Q: What surface does the binder cover? The target is a GNAT family N-acetyltransferase from Phaeodactylibacter sp.: MLEITTSRLRLIALSLEQLNLLINNMDQLQEQLGLTPFDVQLTPEFDAEYIESIQEFCLPQVEAYPEDYAWFTHWIVVHQTDNRRIGGIGLGGLPDEQGESMIGYYIDPRYAGRGLATEAAGALCNWLGRDVRLDALIATVPVGHIASERVLQKIGFEQISVDEGLGLWRKEV

The starting design is a three-helix, 70-residue minibinder: MSDKAREVLLEAYKKLTKKFLELKENGASEEEIREEAMELYREFREELKEQFPDIAPFVHYELILFLAFL

Folding the sequences together gives this model.
């Protein structure tokens, strides 16, 4: 099981079997991982789309690229003290011909404002930077979304352009 | 990810961002913003499946992660 541990968090790259559990039976995934039951909720509509997007993208990519599955799978964020899945991180697959990949992440709002997104995304970015194929990570944030901009700045992203209110951010690794 | 996939994704991000900023400027609640952004995402999803079926799964996954910031 591929896992990154930080001071407060465990980041787990879900295996193919674990992705299938997430899609079909989140309670069983949490039980298999020994986690305290906790429902990450951003909106009711989000949960349905979240599961479907993992089924449509992550699952077939992990099946196709088992040796590089860390780049295609969904990562879950576990709060160590509470022993709860509190968020997730997704990547844009293997670095492209420019050596770039995308990163996106979320933390349950009940855990917001504690520096946990910075800790999670920062640790994964540092771990991914060990792969020589990666030159940079790309993230996007609406201009004026202050909390997200601060997270990106703290983990070493720089805003490289703004287009119609969308900020494009890049971290060279 | 291909250059086309990145271009399609960035256009989608811009549309969602525009919607988010308009709703926020008009005083919409965070719940209203998320509902409207999700509705726009679903419309995009249908268009993407038809127009760019090979790219759509990638774009949908990235958009859902982006919506977590809104």
């Amino acid at each position: 099981m591929l896992e990154i541990t930080t001071s407060r968090l465990r980041l787990i790259a879900l295996s193919l079997e674990q992705l299938n559990l997430l899609i079909n039976n989140m309670d069983q995934l949490q039980e298999q991982l020994g986690l305290t039951p906790f429902d990450v909720q951003l909106t009711p509509e989000f949960d349905a789309e979240y599961i479907e997007s993992i089924q449509e993208f992550c699952l077939p990519q992990v099946e196709a690229y088992p040796e590089d599955y860390a780049w295609f799978t969904h990562w879950i964020v576990v709060h160590q003290t509470d022993n709860r899945r509190i968020g997730g991180i997704g990547l844009g697959g293997l670095p492209d011909e420019q050596g770039e990949s995308m990163i996106g992440y979320y933390i349950d709002p009940r855990y917001a404002g504690r520096g946990l997104a910075t800790e999670a995304a920062g640790a994964l970015c540092n771990w991914l930077g060990r792969d020589v194929r990666l030159d940079a990570l790309i993230a996007t944030v609406p201009v004026g979304h202050i909390a997200s901009e601060r997270v990106l700045q703290k983990i070493g992203f720089e805003q490289i352009s703004v287009d119609e209110g969308l900020g494009l951010w890049r971290k060279e690794v | 990810m291909s250059d086309k996939a990145r271009e399609v994704l960035l256009e989608a991000y811009k549309k969602l961002t525009k919607k988010f900023l308009e709703l926020k400027e008009n005083g919409a609640s965070e719940e209203e913003i998320r509902e409207e952004a999700m509705e726009l995402y679903r419309e995009f999803r249908e268009e993407l499946k038809e127009q760019f079926p090979d790219i759509a799964p990638f774009v949908h996954y990235e958009l859902i992660l982006f919506l977590a910031f809104l």

A: It covers an acidic helix, neighboring strands with glycines and aromatic residues, and nearby loops. All structures and binding effects here are computed, not measured.

Q: What follows from replacing binder tyrosine 41 to phenylalanine and arginine 42 to tyrosine?

A: The predicted effect is neutral. Both rings pack against target Glu49, and a hydrogen bond replaces position 42's salt bridge to it. The starting design remains the parent sequence.

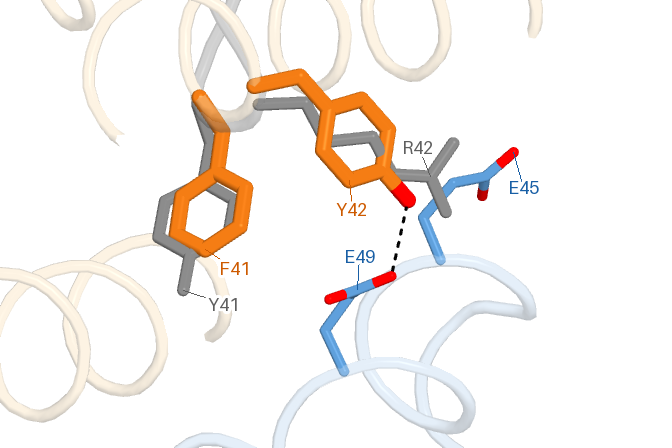
Tyrosine 41 to phenylalanine and arginine 42 to tyrosine by target Glu45 and Glu49, with old side chains gray, new ones orange and target residues blue. Only one of the repeated predictions is pictured each time, with dashes for its possible hydrogen bonds; the text counts only contacts that most of the models share.

Q: What about tyrosine 61 to leucine, leucine 65 to phenylalanine and leucine 70 to isoleucine?

A: This step is predicted to weaken binding greatly. Binder Leu61 keeps target Ser53 and Phe57 but loses tyrosine's deeper contacts and hydrogen bond to target His74. Binder Phe65 touches more strand residues, though its bulk may disturb the fit, and Ile70 leaves target Pro142.

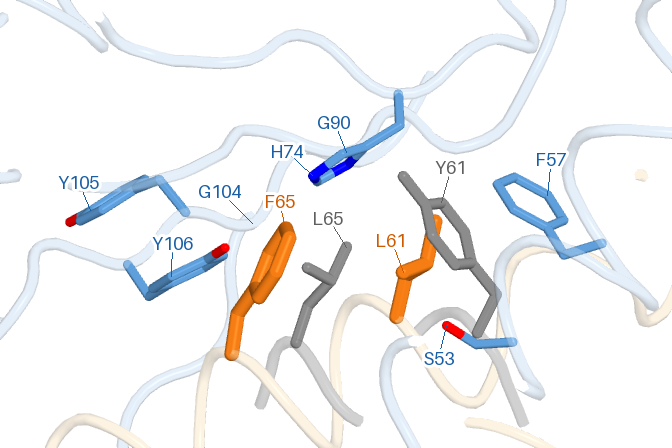
Tyrosine 61 to leucine and leucine 65 to phenylalanine among target Ser53, Phe57, His74 and Tyr106.

Q: And arginine 6 to tyrosine, glutamate 35 to aspartate and isoleucine 64 to leucine?

A: Predicted binding holds steady. Position 6 trades a salt bridge with target Glu100 for packing on Met102, while 35 has no lasting contact either way. Binder Leu64, still hydrophobic, keeps target Phe46 and Tyr50.

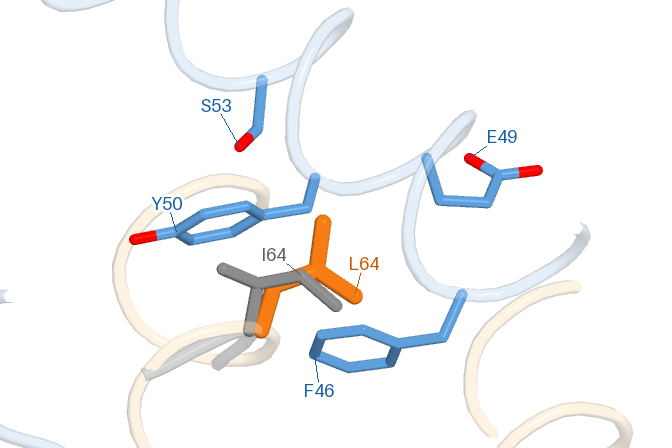
Isoleucine 64 to leucine beside target Phe46, Glu49, Tyr50 and Ser53.

Q: How do phenylalanine 20 to tyrosine, lysine 49 to arginine and phenylalanine 58 to methionine fare?

A: The predicted effect is positive, making this the parent sequence. Binder Arg49 forms salt bridges with target Glu52 and Glu56, which lysine only grazed. Positions 20 and 58 keep their partners: target Pro142, and Phe57 with Gly92, respectively. The bridges may help, but no replacement is isolated.

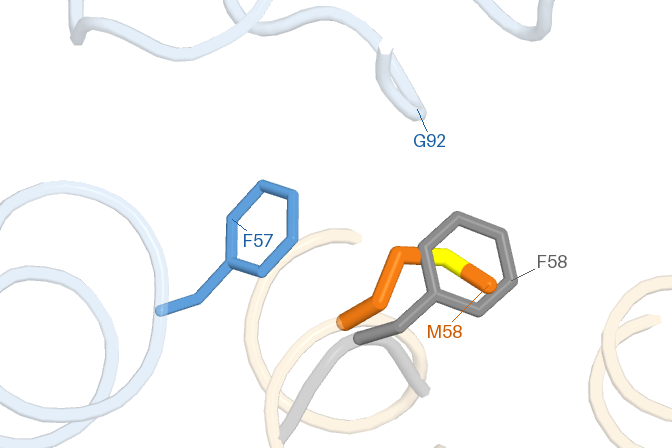
Phenylalanine 58 to methionine beside target Phe57 and Gly92.

Q: What about arginine 45 to lysine and phenylalanine 69 to alanine?

A: They are predicted to strengthen binding, and both enter the parent sequence. Binder Lys45 still pairs with target Glu49 and Glu52, though not Glu56. Position 69 gives up packing on target Val141 and Ser148, while binder Leu70 gains a backbone hydrogen bond to target His145. Perhaps the smaller residue lets the binder's end settle.

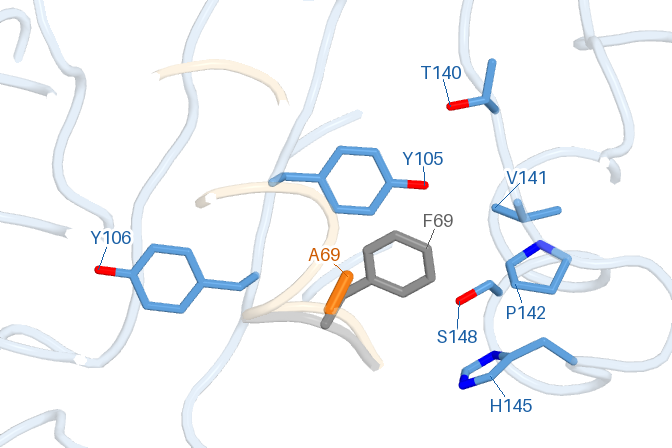
Phenylalanine 69 to alanine near target Val141, His145 and Ser148.

Q: And arginine 42 to glycine, tyrosine 61 to phenylalanine and leucine 70 to arginine?

A: Here the predicted effect is negative. Binder Gly42 loses salt bridges to target Glu45 and Glu49, and Phe61 lacks the hydroxyl that bonded to target His74. New hydrogen bonds from binder Arg70 to target Thr140 and Ser148 apparently cannot compensate.

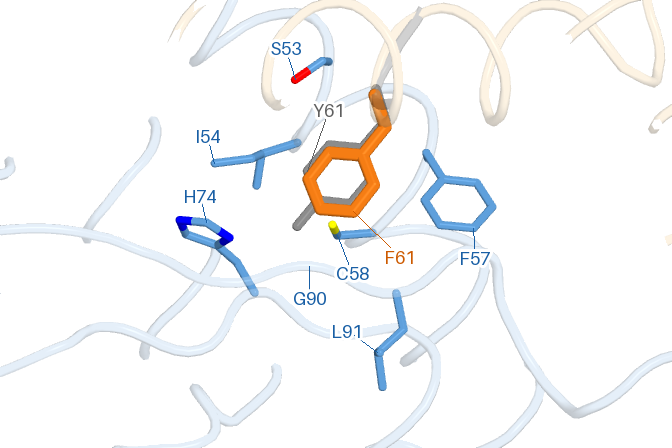
Tyrosine 61 to phenylalanine among target Ile54, Phe57, Cys58 and His74.

Q: What comes of arginine 49 to lysine, glutamate 62 to methionine and leucine 70 to glutamine?

A: Little changes in predicted binding. Binder Met62 exchanges a hydrogen bond to target Gly92's backbone for packing on Leu91, Gly92, Met102 and Ile103. Meanwhile position 49 loses its salt bridges and 70 its backbone bond, so gains and losses may cancel.

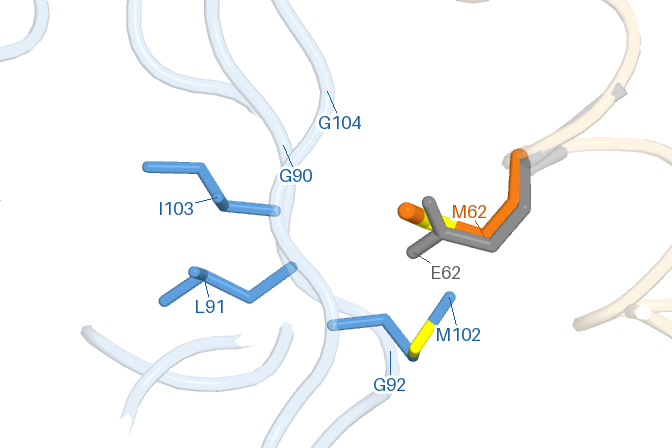
Glutamate 62 to methionine beside target Leu91, Gly92, Met102 and Ile103.

Q: How about isoleucine 64 to tyrosine, leucine 65 to serine and alanine 68 to proline?

A: The predicted effect is strongly negative. Binder Tyr64 still meets target aromatics, but small, polar Ser65 loses leucine's packing on target Gly90, Gly104 and Tyr106. Binder Pro68 leaves target Phe46 and Tyr106, and may distort its own helix.

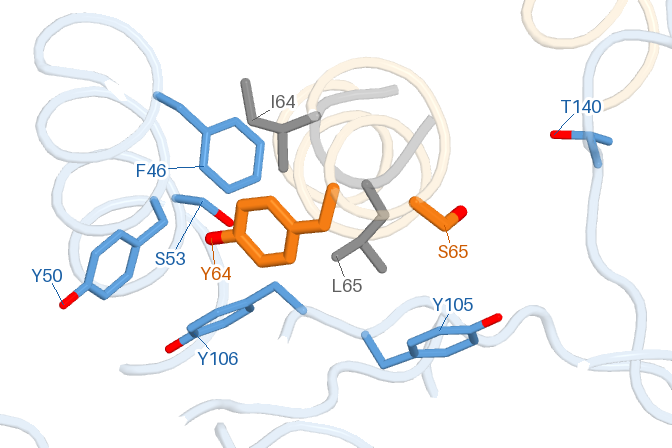
Isoleucine 64 to tyrosine and leucine 65 to serine near target Phe46, Tyr50 and Tyr106, with the old binder overlaid on the new pose.

Q: And tyrosine 61 to tryptophan with alanine 68 to valine?

A: The pair is predicted to weaken binding sharply. Binder Val68 keeps alanine's partners, but Trp61 leaves the target's acidic helix for strand residues including Ile89 and Tyr105. Binder helix 1 loses contacts with target Glu100 and Met102, suggesting that added bulk shifts the binder.

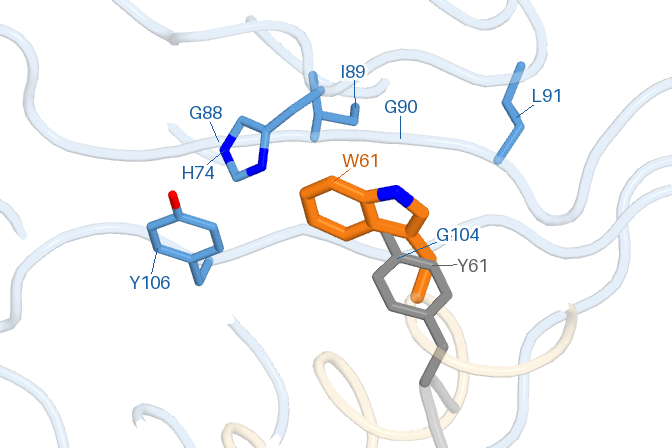
Tyrosine 61 to tryptophan near target His74, Ile89 and Gly90, with the old binder overlaid on the new pose.

Q: What about methionine 38 to asparagine and tyrosine 61 to leucine?

A: A large negative effect is predicted. Shorter, polar Asn38 in the binder loses target Phe46 and Glu49. Binder Leu61 abandons tyrosine's site for target Leu91, Met102 and Ile103. Loosening both holds on the acidic helix may be the cause.

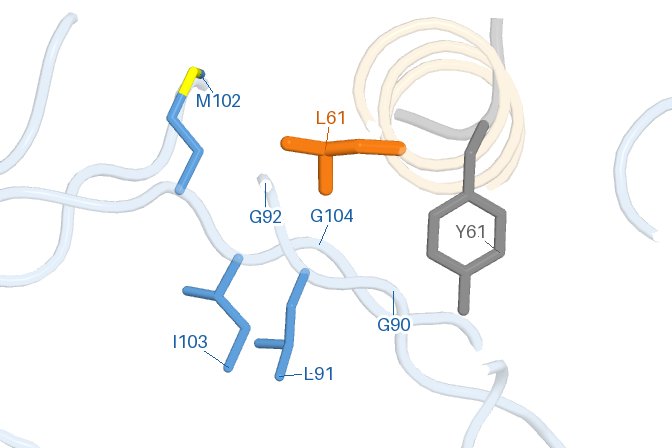
Tyrosine 61 to leucine near target Leu91, Met102 and Ile103, with the old binder overlaid on the new pose.

Q: How do tyrosine 13 to leucine, glutamate 62 to methionine and leucine 67 to isoleucine fare?

A: This step is predicted to strengthen binding and becomes the parent sequence. Binder Met62 again covers the target's hydrophobic Leu91, Met102 and Ile103, now with positions 49 and 70 intact. Binder Leu13 releases target Met102 but keeps Thr140 and Leu166; position 67 stays largely out of contact. Methionine's packing plausibly contributes.

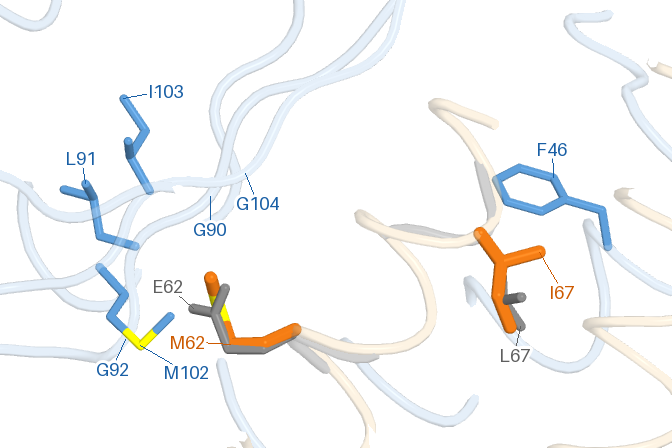
Glutamate 62 to methionine and leucine 67 to isoleucine, with target Phe46, Leu91, Met102 and Ile103.

Q: And lysine 18 to histidine, lysine 24 to arginine and methionine 38 to valine?

A: The prediction is essentially unchanged. Position 18 swaps its salt bridge with target Glu164 for hydrogen bonds, and 24 still bonds to target Gly144's backbone. Binder Val38, unlike asparagine, preserves hydrophobic contact with target Phe46.

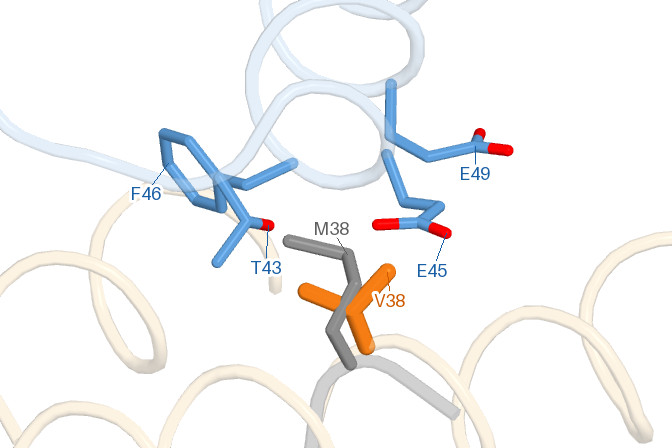
Methionine 38 to valine beside target Glu45, Phe46 and Glu49.

Q: What about threonine 17 to glutamate, tyrosine 61 to phenylalanine and isoleucine 64 to glutamate?

A: Together they are predicted to weaken binding. Position 17 keeps its partners, but 61 again loses its bond to target His74. Binder Glu64 hydrogen-bonds to target Ser53, yet leaves Phe46 and sits near Glu49, where like charges probably repel.

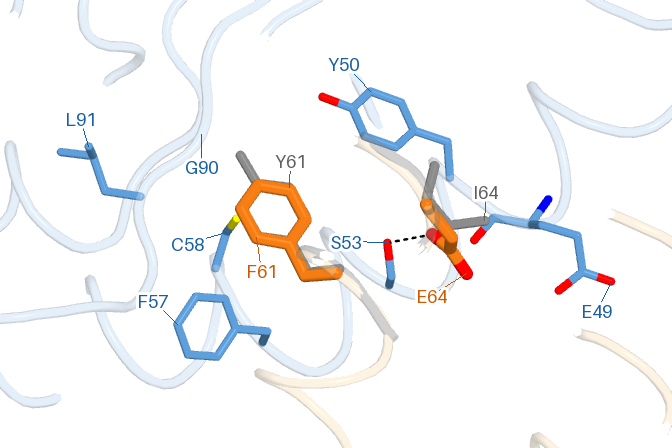
Tyrosine 61 to phenylalanine and isoleucine 64 to glutamate by target Glu49, Tyr50, Ser53 and Phe57.

Q: And arginine 34 to isoleucine with phenylalanine 66 to tyrosine?

A: No clear effect is predicted. Position 34 loses most contact with target Leu42. Binder Tyr66 retains the ring's packing on target Thr140, Pro142 and Leu166, adding Val141.

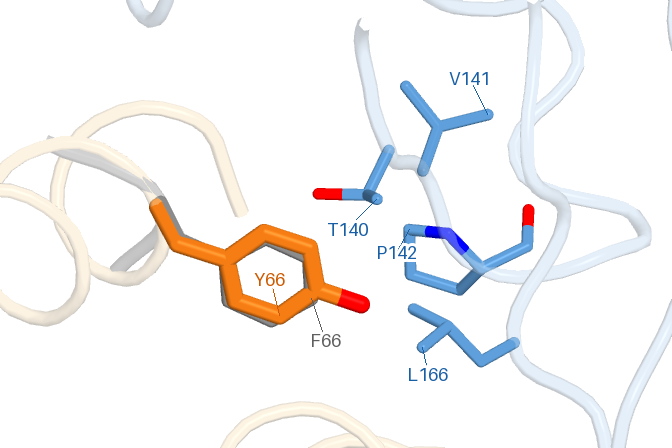
Phenylalanine 66 to tyrosine against target Thr140, Val141, Pro142 and Leu166.

Q: What follows from aspartate 3 to glutamine, lysine 18 to tyrosine and methionine 62 to valine?

A: The predicted effect is negligible. Position 3 had little contact, 18 loses its bridge to target Glu164, and binder Val62 only brushes target Gly92 and Met102. The contacts do not explain this tolerance, which tempers any credit to methionine.

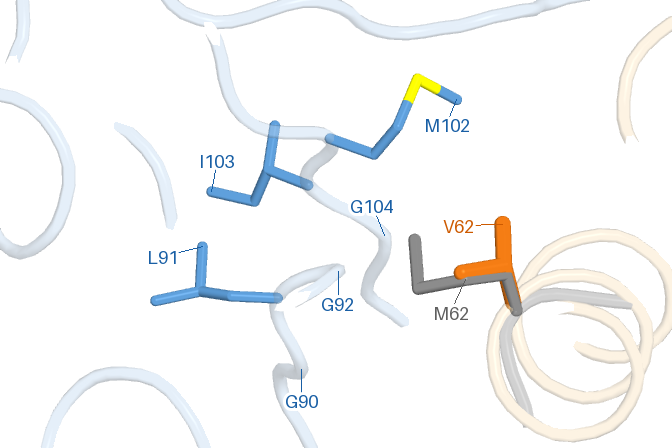
Methionine 62 to valine near target Leu91, Gly92, Met102 and Ile103.

Q: How about arginine 6 to isoleucine, arginine 49 to histidine and tyrosine 61 to leucine?

A: Predicted binding stays level. Positions 6 and 49 lose their salt bridges, though binder His49 hydrogen-bonds to target Glu56. Binder Leu61 keeps only target Ser53 and Phe57. New bonds from binder His60 to target Glu49 may compensate; either way, leucine alone cannot readily explain the earlier drops.

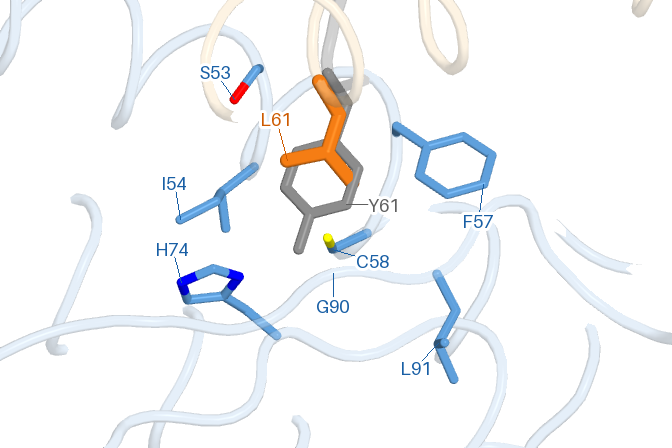
Tyrosine 61 to leucine among target Ser53, Phe57 and His74.

Q: And leucine 13 to asparagine, lysine 24 to isoleucine and alanine 69 to glycine?

A: These are predicted to be neutral. Binder Asn13 hydrogen-bonds to target Thr140 instead of packing there. Positions 24 and 69 lose hydrogen bonds to target Gly144 and His145, respectively, apparently at little cost.

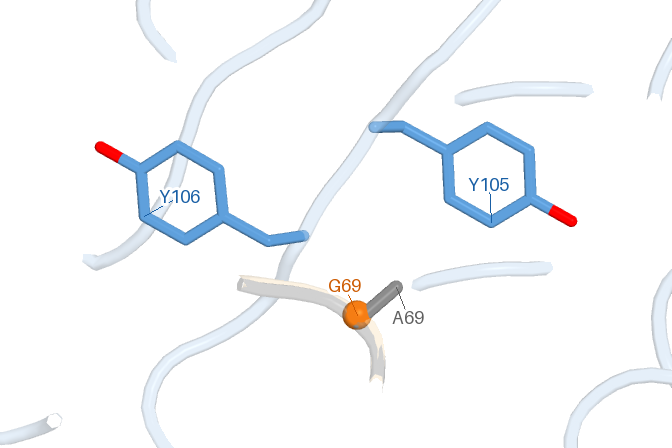
Alanine 69 to glycine near target Tyr105 and Tyr106.

Q: Which design comes out best?

A: The parent sequence carrying Leu13, Tyr20, Lys45, Arg49, Met58, Met62, Ile67 and Ala69. It is predicted to bind far more strongly than the start, with a confidently modelled interface: MSDKAREVLLEALKKLTKKYLELKENGASEEEIREEAMELYREFKEELREQFPDIAPMVHYMLILFIAAL

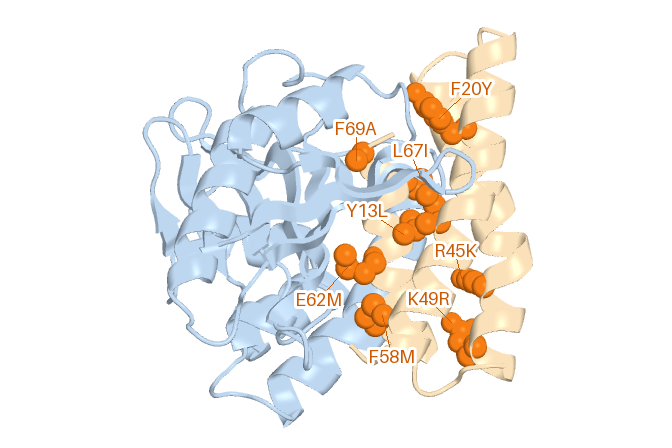
The final complex, with the target pale blue, the binder pale orange and changed side chains as orange spheres.

Q: What does this target want from a binder?

A: The predictions favor a hydrophobic core on binder helix 3: tyrosine at 61 reaching target His74, aliphatic residues at 64 and 65 against target Phe46, Tyr50 and Tyr106, an aromatic ring at 66 on target Pro142, and small residues at 68 and 69. Methionine fits at 62, though valine is tolerated, as is leucine at 61 in one setting.

Around that core, they favor a nonpolar residue at 38 on target Phe46 and positive side chains at 42, 45 and 49 facing the acidic helix, although individual salt bridges appear dispensable.

They disfavor combinations bringing tryptophan or phenylalanine to 61, glutamate to 64, serine or phenylalanine to 65, proline to 68 or asparagine to 38. Since replacements come in groups, each preference remains an inference.